# Mutations in a minibinder against a BrnT family toxin

The target was a BrnT family toxin from Candidatus Roizmanbacteria.

Target sequence: MKRLIWDDINREHIKKHGVRVKEVNEAYLNKKLVSLSYLRRIKILGTTNKGRLLAIIISQNYCVVTARDMSRKERTKYYEKFKTD

Starting binder sequence: SEIMEKLEKKLVKLVKKNYGKLKKKLKKISKKKFDHLFDIAMEEAEFIYEKKAGKGPEDEIIDEVADKAMDMLEDMISAQ

The two are predicted to dock like this:
């Protein structure tokens, strides 16, 4: 499994969403849903070890673009996946 | 998406419009770093747009979101 790429830019940026690198790495390891975003970026929906629901957007080279709490639409899609699986 | 492509085109146009103001700072950062900052601004624009979609005229929302993305991009460029 490829590791997420962190730099000073993305580490600082996710703080504005109140998200820590540890939480992003946990949600990535626990990921349940992966989809393509626009311009071929990858959106990952996953849960931290403490149950926080995160959306993680990465480049195709696994560099973190942003990470934040799931939107309502993303949570709906995430729960629908669990219902059908 | 068509909306995200429209937003991206507007953000590119805003960067060009503000280039004179940003030129000195932009010359200090690599294309790779700029592309990274631009990607961040676009993903945040998508998130902002999703909160505003359907709550008013589409073109006004797109313009507002593009302006917010430009502000964010300028802030990140200035912090480098």
């Amino acid at each position: 499994m490829k590791r997420l790429i962190w730099d000073d830019i993305n580490r600082e940026h996710i703080k504005k969403h109140g998200v820590r690198v540890k939480e992003v790495n946990e949600a990535y390891l626990n990921k349940k849903l992966v989809s393509l975003s626009y311009l071929r970026r990858i959106k990952i929906l996953g849960t931290t070890n403490k149950g926080r629901l995160l959306a993680i957007i990465i480049s195709q080279n696994y560099c973190v673009v942003t990470a934040r709490d799931m939107s309502r639409k993303e949570r709906t899609k995430y729960y629908e996946k669990f219902k059908t699986d | 998406s068509e909306i995200m492509e429209k937003l991206e085109k507007k953000l590119v146009k805003l960067v060009k419009k503000n280039y004179g103001k940003l030129k000195k700072k932009l010359k200090k950062i690599s294309k790779k770093k700029f592309d990274h900052l631009f990607d961040i601004a676009m993903e945040e624009a998508e998130f902002i747009y999703e909160k505003k979609a359907g709550k008013g005229p589409e073109d006004e929302i797109i313009d507002e979101v593009a302006d917010k993305a430009m502000d964010m991009l300028e802030d990140m460029i200035s912090a480098q």

Nothing was measured in a laboratory: all structures and outcomes were computed predictions.

## Trial 1: M4E/H36K

M4E/H36K was predicted to be damaging relative to the reference, the best design so far and initially the starting binder. In binder helix 1, E4 lay against target Y38 as methionine had. In helix 2, H36 had hydrogen-bonded to target D7 and rested on I9, whereas K36 formed a salt bridge with D7 but left I9. Either the lost nonpolar contact or the charge beside Y38 may have been responsible.

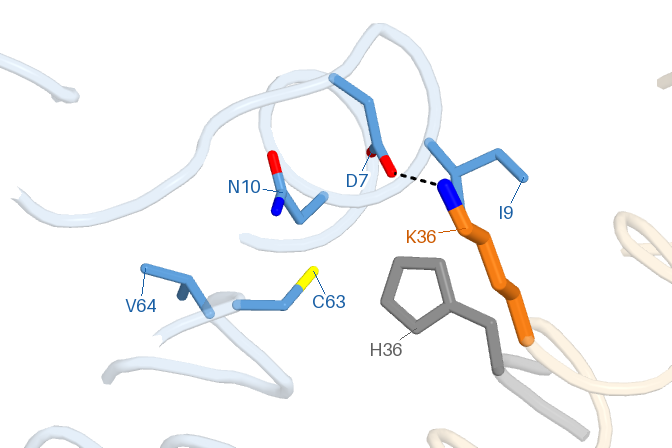
H36K near target D7, I9 and C63, with the old side chain in gray, the new one in orange and target residues in blue. These views use one predicted model apiece and draw its polar contacts as dashes; a bond that most other predictions lack is treated as absent in the text.

## Trial 2: F47E

F47E was computed to be strongly unfavorable. The ring of F47, in binder helix 2, had leaned on R68 of a target strand, and the variant could not be placed reliably on the target. Glutamate could in principle pair with arginine, but a complementary charge was evidently not sufficient here.

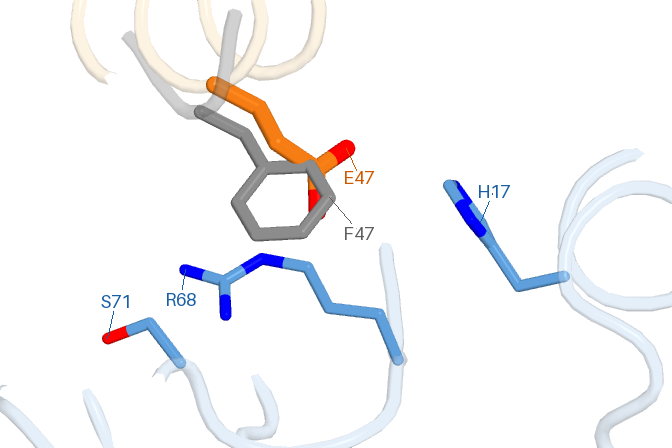
F47E near target H17, R68 and S71.

## Trial 3: E8S/E50R

The predicted effect of E8S/E50R was strongly negative. E8 in binder helix 1 had only grazed target L39, while E50 in helix 2 had formed a salt bridge with target K73. No dependable complex emerged for the variant. Repulsion between the new arginine and K73 was a plausible cause, although E8S could also have contributed.

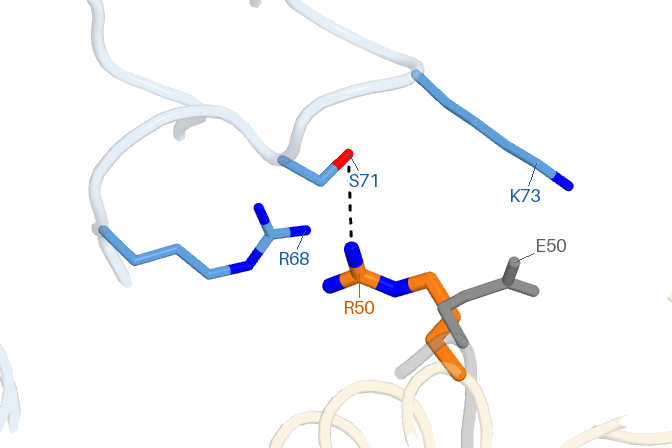
E50R near target R68, S71 and K73.

## Trial 4: E50A

E50A was predicted to be damaging. Alanine gave up the salt bridge with target K73 and made no lasting contact in its place. Binder E44 also moved off target H17, while binder E5 gained a backbone hydrogen bond with target Y38. Together with the previous trial, this suggested that the acid at position 50 was useful.

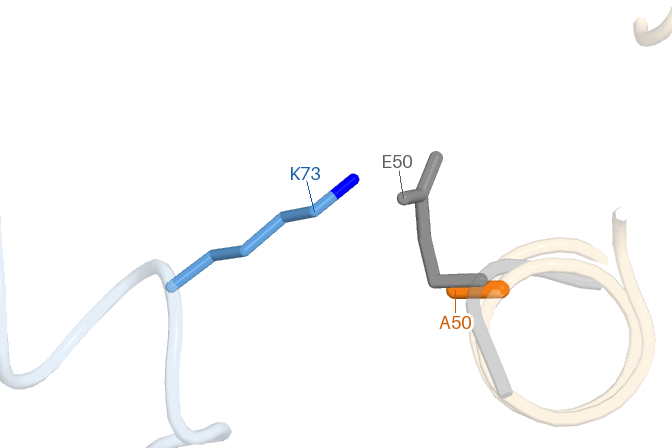
E50A near target K73.

## Trial 5: I40V/M72Y

I40V/M72Y was computed to be highly unfavorable. I40 in binder helix 2 had nestled against target H13 and V65, and M72 in helix 3 had brushed target K16. The variant's position on the target was uncertain. The shorter valine may have left a gap, or the tyrosine may have crowded its neighbors.

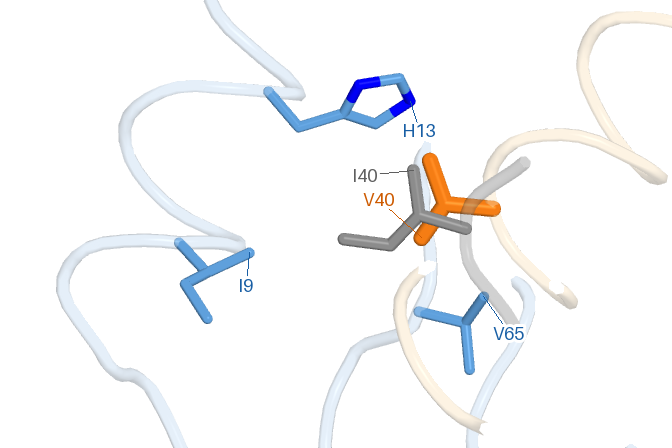
I40V near target I9, H13 and V65.

## Trial 6: S1A/E44M

For S1A/E44M, the predicted effect was large and negative, with no reliable binding mode. S1, at the binder's N terminus, had made only marginal contact with target Y38. E44 in helix 2 had lain against target H13 and H17 and hydrogen-bonded to both, as well as to T66. Methionine cannot replace a carboxylate in such a network, making E44M the likelier cause.

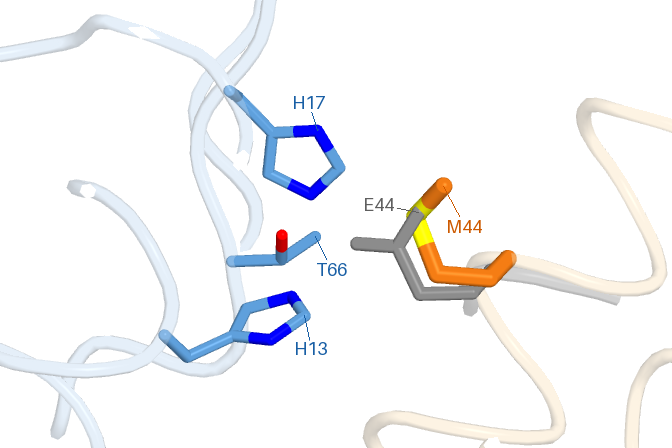
E44M near target H13, H17 and T66.

## Trial 7: E43Q/F47D

E43Q/F47D, both in binder helix 2, was predicted to be advantageous and became the reference. E43 had formed a salt bridge with target R41 and pressed against R41, I57 and V65. Q43 hydrogen-bonded to R41 and lay against I57 and T66. D47 kept the phenylalanine's contact with target R68 and added a salt bridge.

Binder E5 gained packing and a backbone hydrogen bond with target Y38, and binder M42 reached target L39. Binder E44 lost its packing against H17 and its bond to T66. The contrast with F47E could have reflected aspartate's shorter reach or the neutral amide at position 43, so neither mutation could be credited alone.

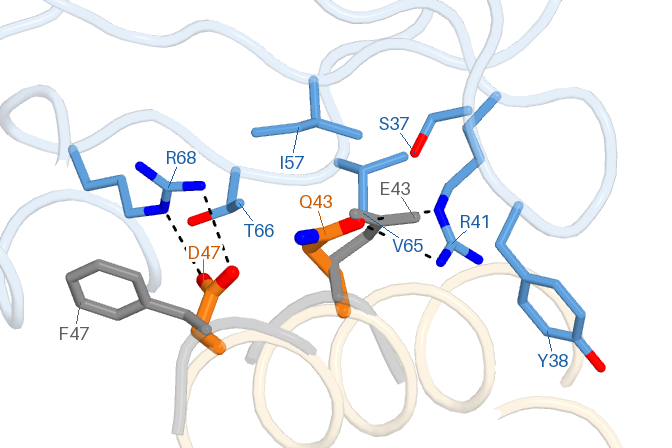
E43Q/F47D near target R41, I57, V65, T66 and R68.

## Trial 8: E46D

E46D was predicted to be severely damaging. E46 in binder helix 2 had formed a salt bridge with target R41, but D46 held no persistent contact. Binder E5 and E8 also lost their hydrogen bonds with target Y38, and E5 its packing there. Since the charge was unchanged, the side chain had probably become too short to reach R41.

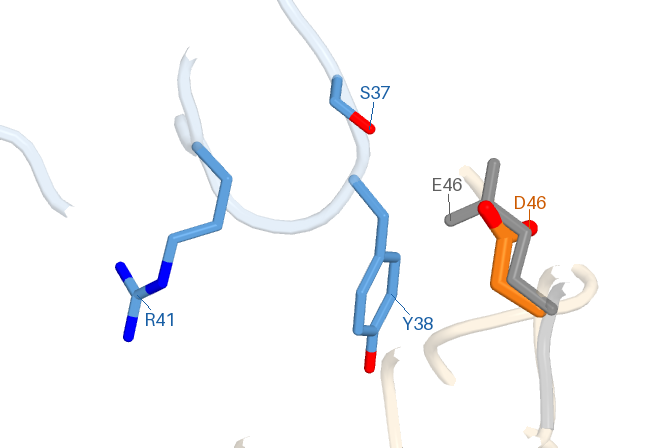
E46D near target S37, Y38 and R41.

## Trial 9: Q43F

The predicted effect of Q43F was strongly negative. The phenylalanine lay against target R41 and I57 but lacked glutamine's hydrogen bond to R41 and its contact with T66. Binder E5 lost its backbone bond with target Y38. New contacts from binder D39 to target V65 and from binder E44 to target T66 did not compensate. This site appeared to need a polar group as well as packing.

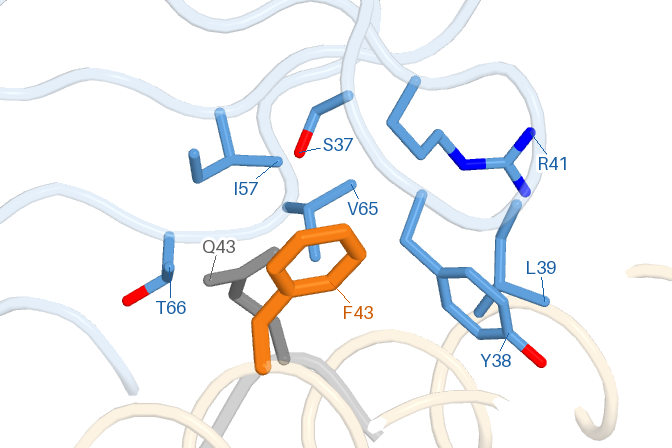
Q43F near target R41, I57, V65 and T66.

## Trial 10: M4R

M4R was computed to be highly unfavorable, and no trustworthy complex was obtained. In the reference, binder M4 had rested on target Y38 and shared a backbone hydrogen bond with it. Arginine placed a positive charge near target R41 and may have suited the aromatic surface less well than methionine.

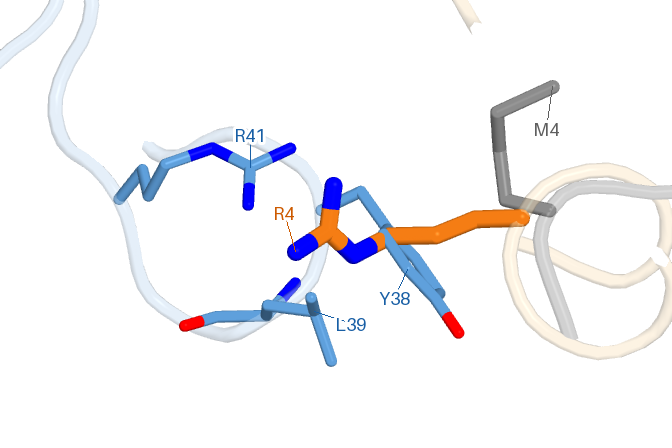
M4R, with the variant laid onto the reference's pose, near target Y38, L39 and R41.

## Trial 11: H36E/Q43K

H36E/Q43K was predicted to be severely damaging, leaving the binder's placement unresolved. Binder H36 had hydrogen-bonded to target D7 and touched I9 and C63, while Q43 had hydrogen-bonded to target R41. Each mutation set a charge opposite a like charge, E36 facing D7 and K43 facing R41, and either repulsion could have explained the result.

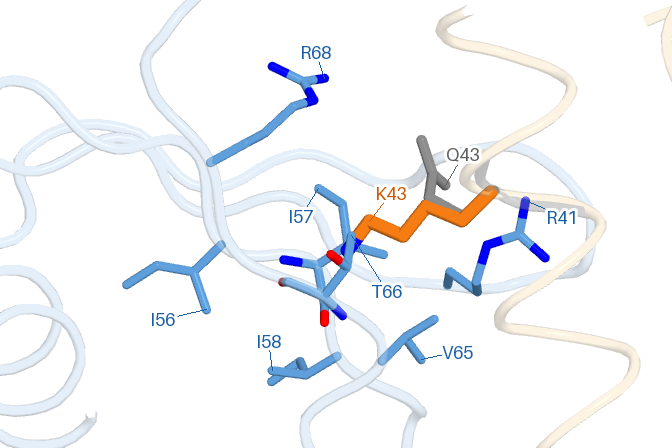
Q43K, with the variant laid onto the reference's pose, near target R41, I57, V65 and T66.

## Trial 12: Q43D

Q43D had a large negative predicted effect and gave no well-defined complex. Although aspartate complements target R41 in charge, it probably could not span the distance over which glutamine had both bonded to R41 and covered I57 and T66. The original glutamate had reached both R41 and I57, which also pointed to length.

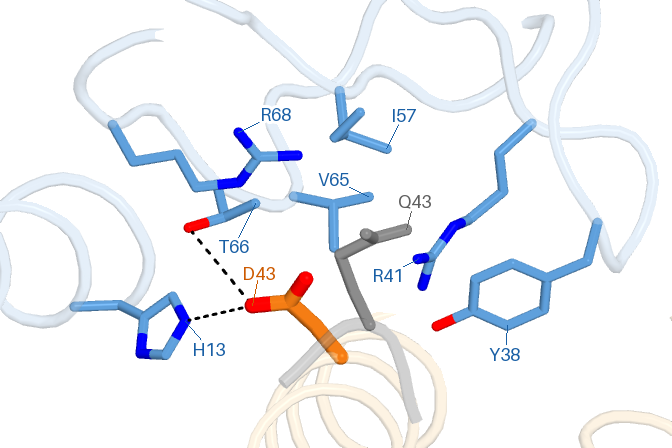
Q43D near target R41, I57, V65 and T66.

## Trial 13: L37M

L37M was computed to be favorable and was carried forward into the reference. Both side chains, in binder helix 2, lay against I9 of a target helix. Binder Q43 gained contact with target V65, and binder E44 recovered its bond to T66. Packing loosened between binder E5 and target Y38, and between binder E8 and M42 and target L39. The flexible methionine may have let the helix settle differently, but the contacts gave no clear explanation.

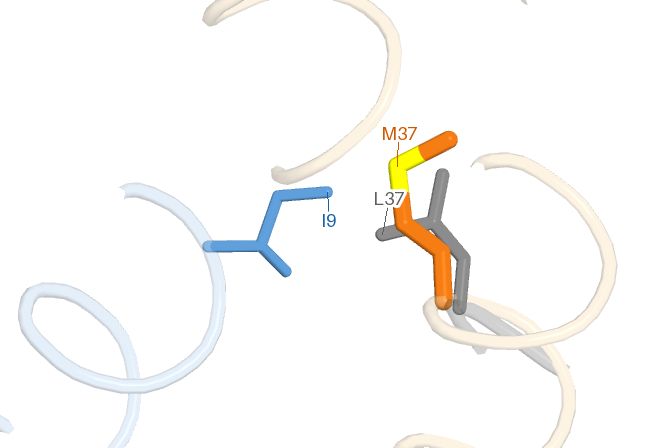
L37M near target I9.

## Trial 14: E8L/Q43A

E8L/Q43A was predicted to be severely damaging. Binder E8 had hydrogen-bonded to target Y38, whereas L8 only skimmed L39. A43 lost glutamine's contacts with target R41, I57 and V65 and instead met Y38 through packing and a backbone hydrogen bond. Binder M4 lost its own backbone bond with Y38. These changes suggested that the binder had shifted, although the two mutations were not separated.

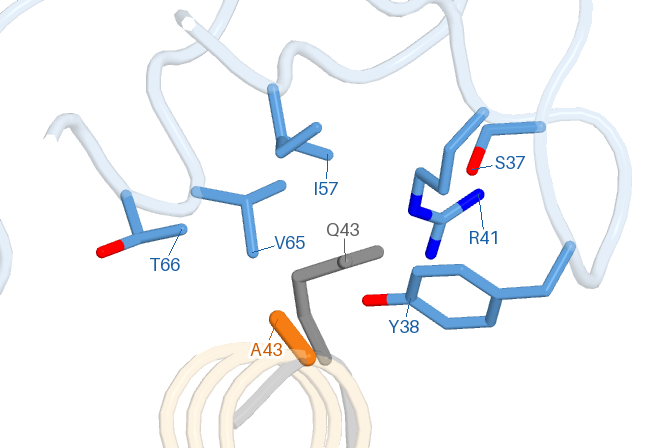
Q43A near target Y38, R41, I57 and V65.

## Trial 15: E5D/E44Y

E5D/E44Y was computed to be strongly unfavorable. In binder helix 1, E5 had been only loosely in touch with target Y38, and D5 formed side-chain and backbone hydrogen bonds with it. Y44, however, kept none of the glutamate's contacts with target H13, H17 and T66. The loss of that polar network probably outweighed any gain at Y38.

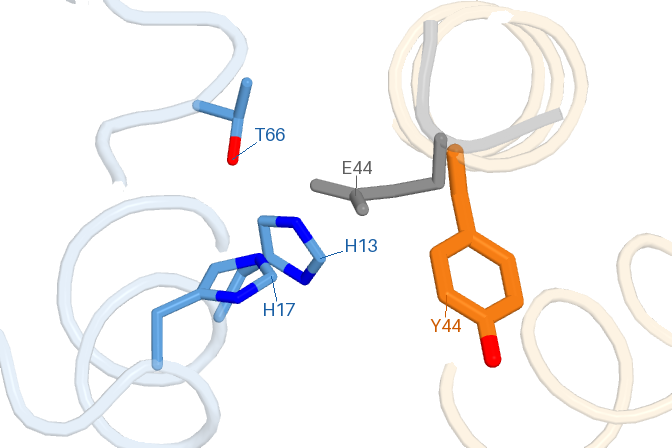
E44Y near target H13, H17 and T66.

## Trial 16: E8V/E44T

The predicted effect of E8V/E44T was sharply negative. Binder V8 lost the hydrogen bond to target Y38 without finding another partner. T44 made only glancing contact with target H13 and appeared too short to bond with H17 or T66. Binder D39 gained a backbone hydrogen bond with target R41, which did not offset the losses.

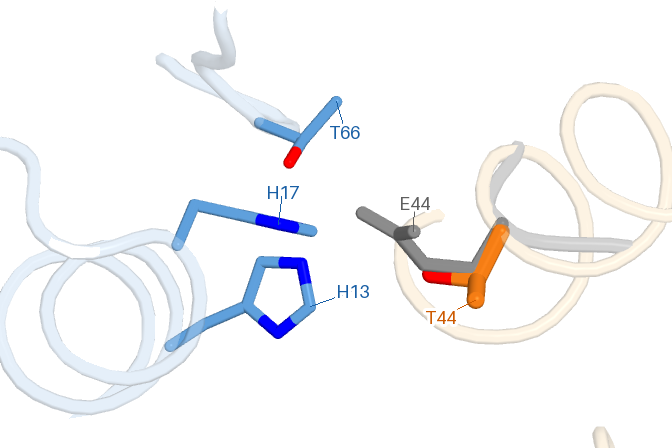
E44T near target H13, H17 and T66.

## Trial 17: E5D/E8F

E5D/E8F was predicted to be highly advantageous and became the reference. Binder D5 replaced the faint contact of E5 with packing and with side-chain and backbone hydrogen bonds to target Y38. F8 exchanged the glutamate's hydrogen bond for contact with both Y38 and L39, a nonpolar surface that the smaller leucine and valine had not covered in their variants.

Binder M42 and E46 also closed onto Y38, and the terminal Q80 met target I9. Neither mutation was tested alone, but the result supported E44Y as the main liability in trial 15.

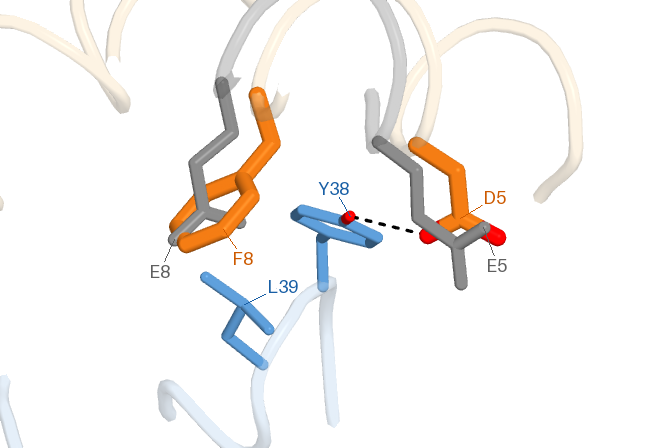
E5D/E8F near target Y38 and L39.

## The final design

The best design overall carried E5D/E8F/L37M/E43Q/F47D. It was computed to be far more favorable than the starting binder, and its interface was predicted with confidence.

Final binder sequence: SEIMDKLFKKLVKLVKKNYGKLKKKLKKISKKKFDHMFDIAMQEAEDIYEKKAGKGPEDEIIDEVADKAMDMLEDMISAQ

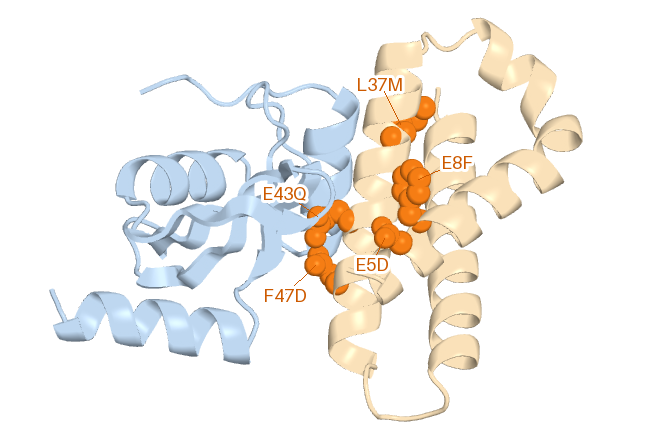
The whole final complex, with the target in pale blue, the binder in pale orange and side chains that differ from the start as orange spheres.

## What the predictions favored

Around target Y38 and L39, the predictions favored enclosure by binder helix 1: methionine at 4, hydrogen-bonding aspartate at 5 and an aromatic ring at 8, supported by M42 from helix 2. At target I9, they favored methionine over leucine at binder position 37, alongside H36, which also bonded to target D7. Binder I40 covered target H13 and V65.

The target's arginines called for polar partners of suitable length. R41 was met by binder D39, Q43 and E46, with Q43 also covering I57 and V65. R68 paired with binder D47, introduced together with Q43. Glutamate at binder position 44 kept a hydrogen bond to target H17, and every variant replacing it fared much worse, though each carried a second mutation. Glutamate was also preferred at 50, although its bridge to target K73 was not evident in the final model.

The predictions argued against shortening Q43 or E46, a bulky ring at 43, arginine at 4 and glutamate in place of F47. With less certainty, they also disfavored placing like charges opposite target D7, R41 or K73.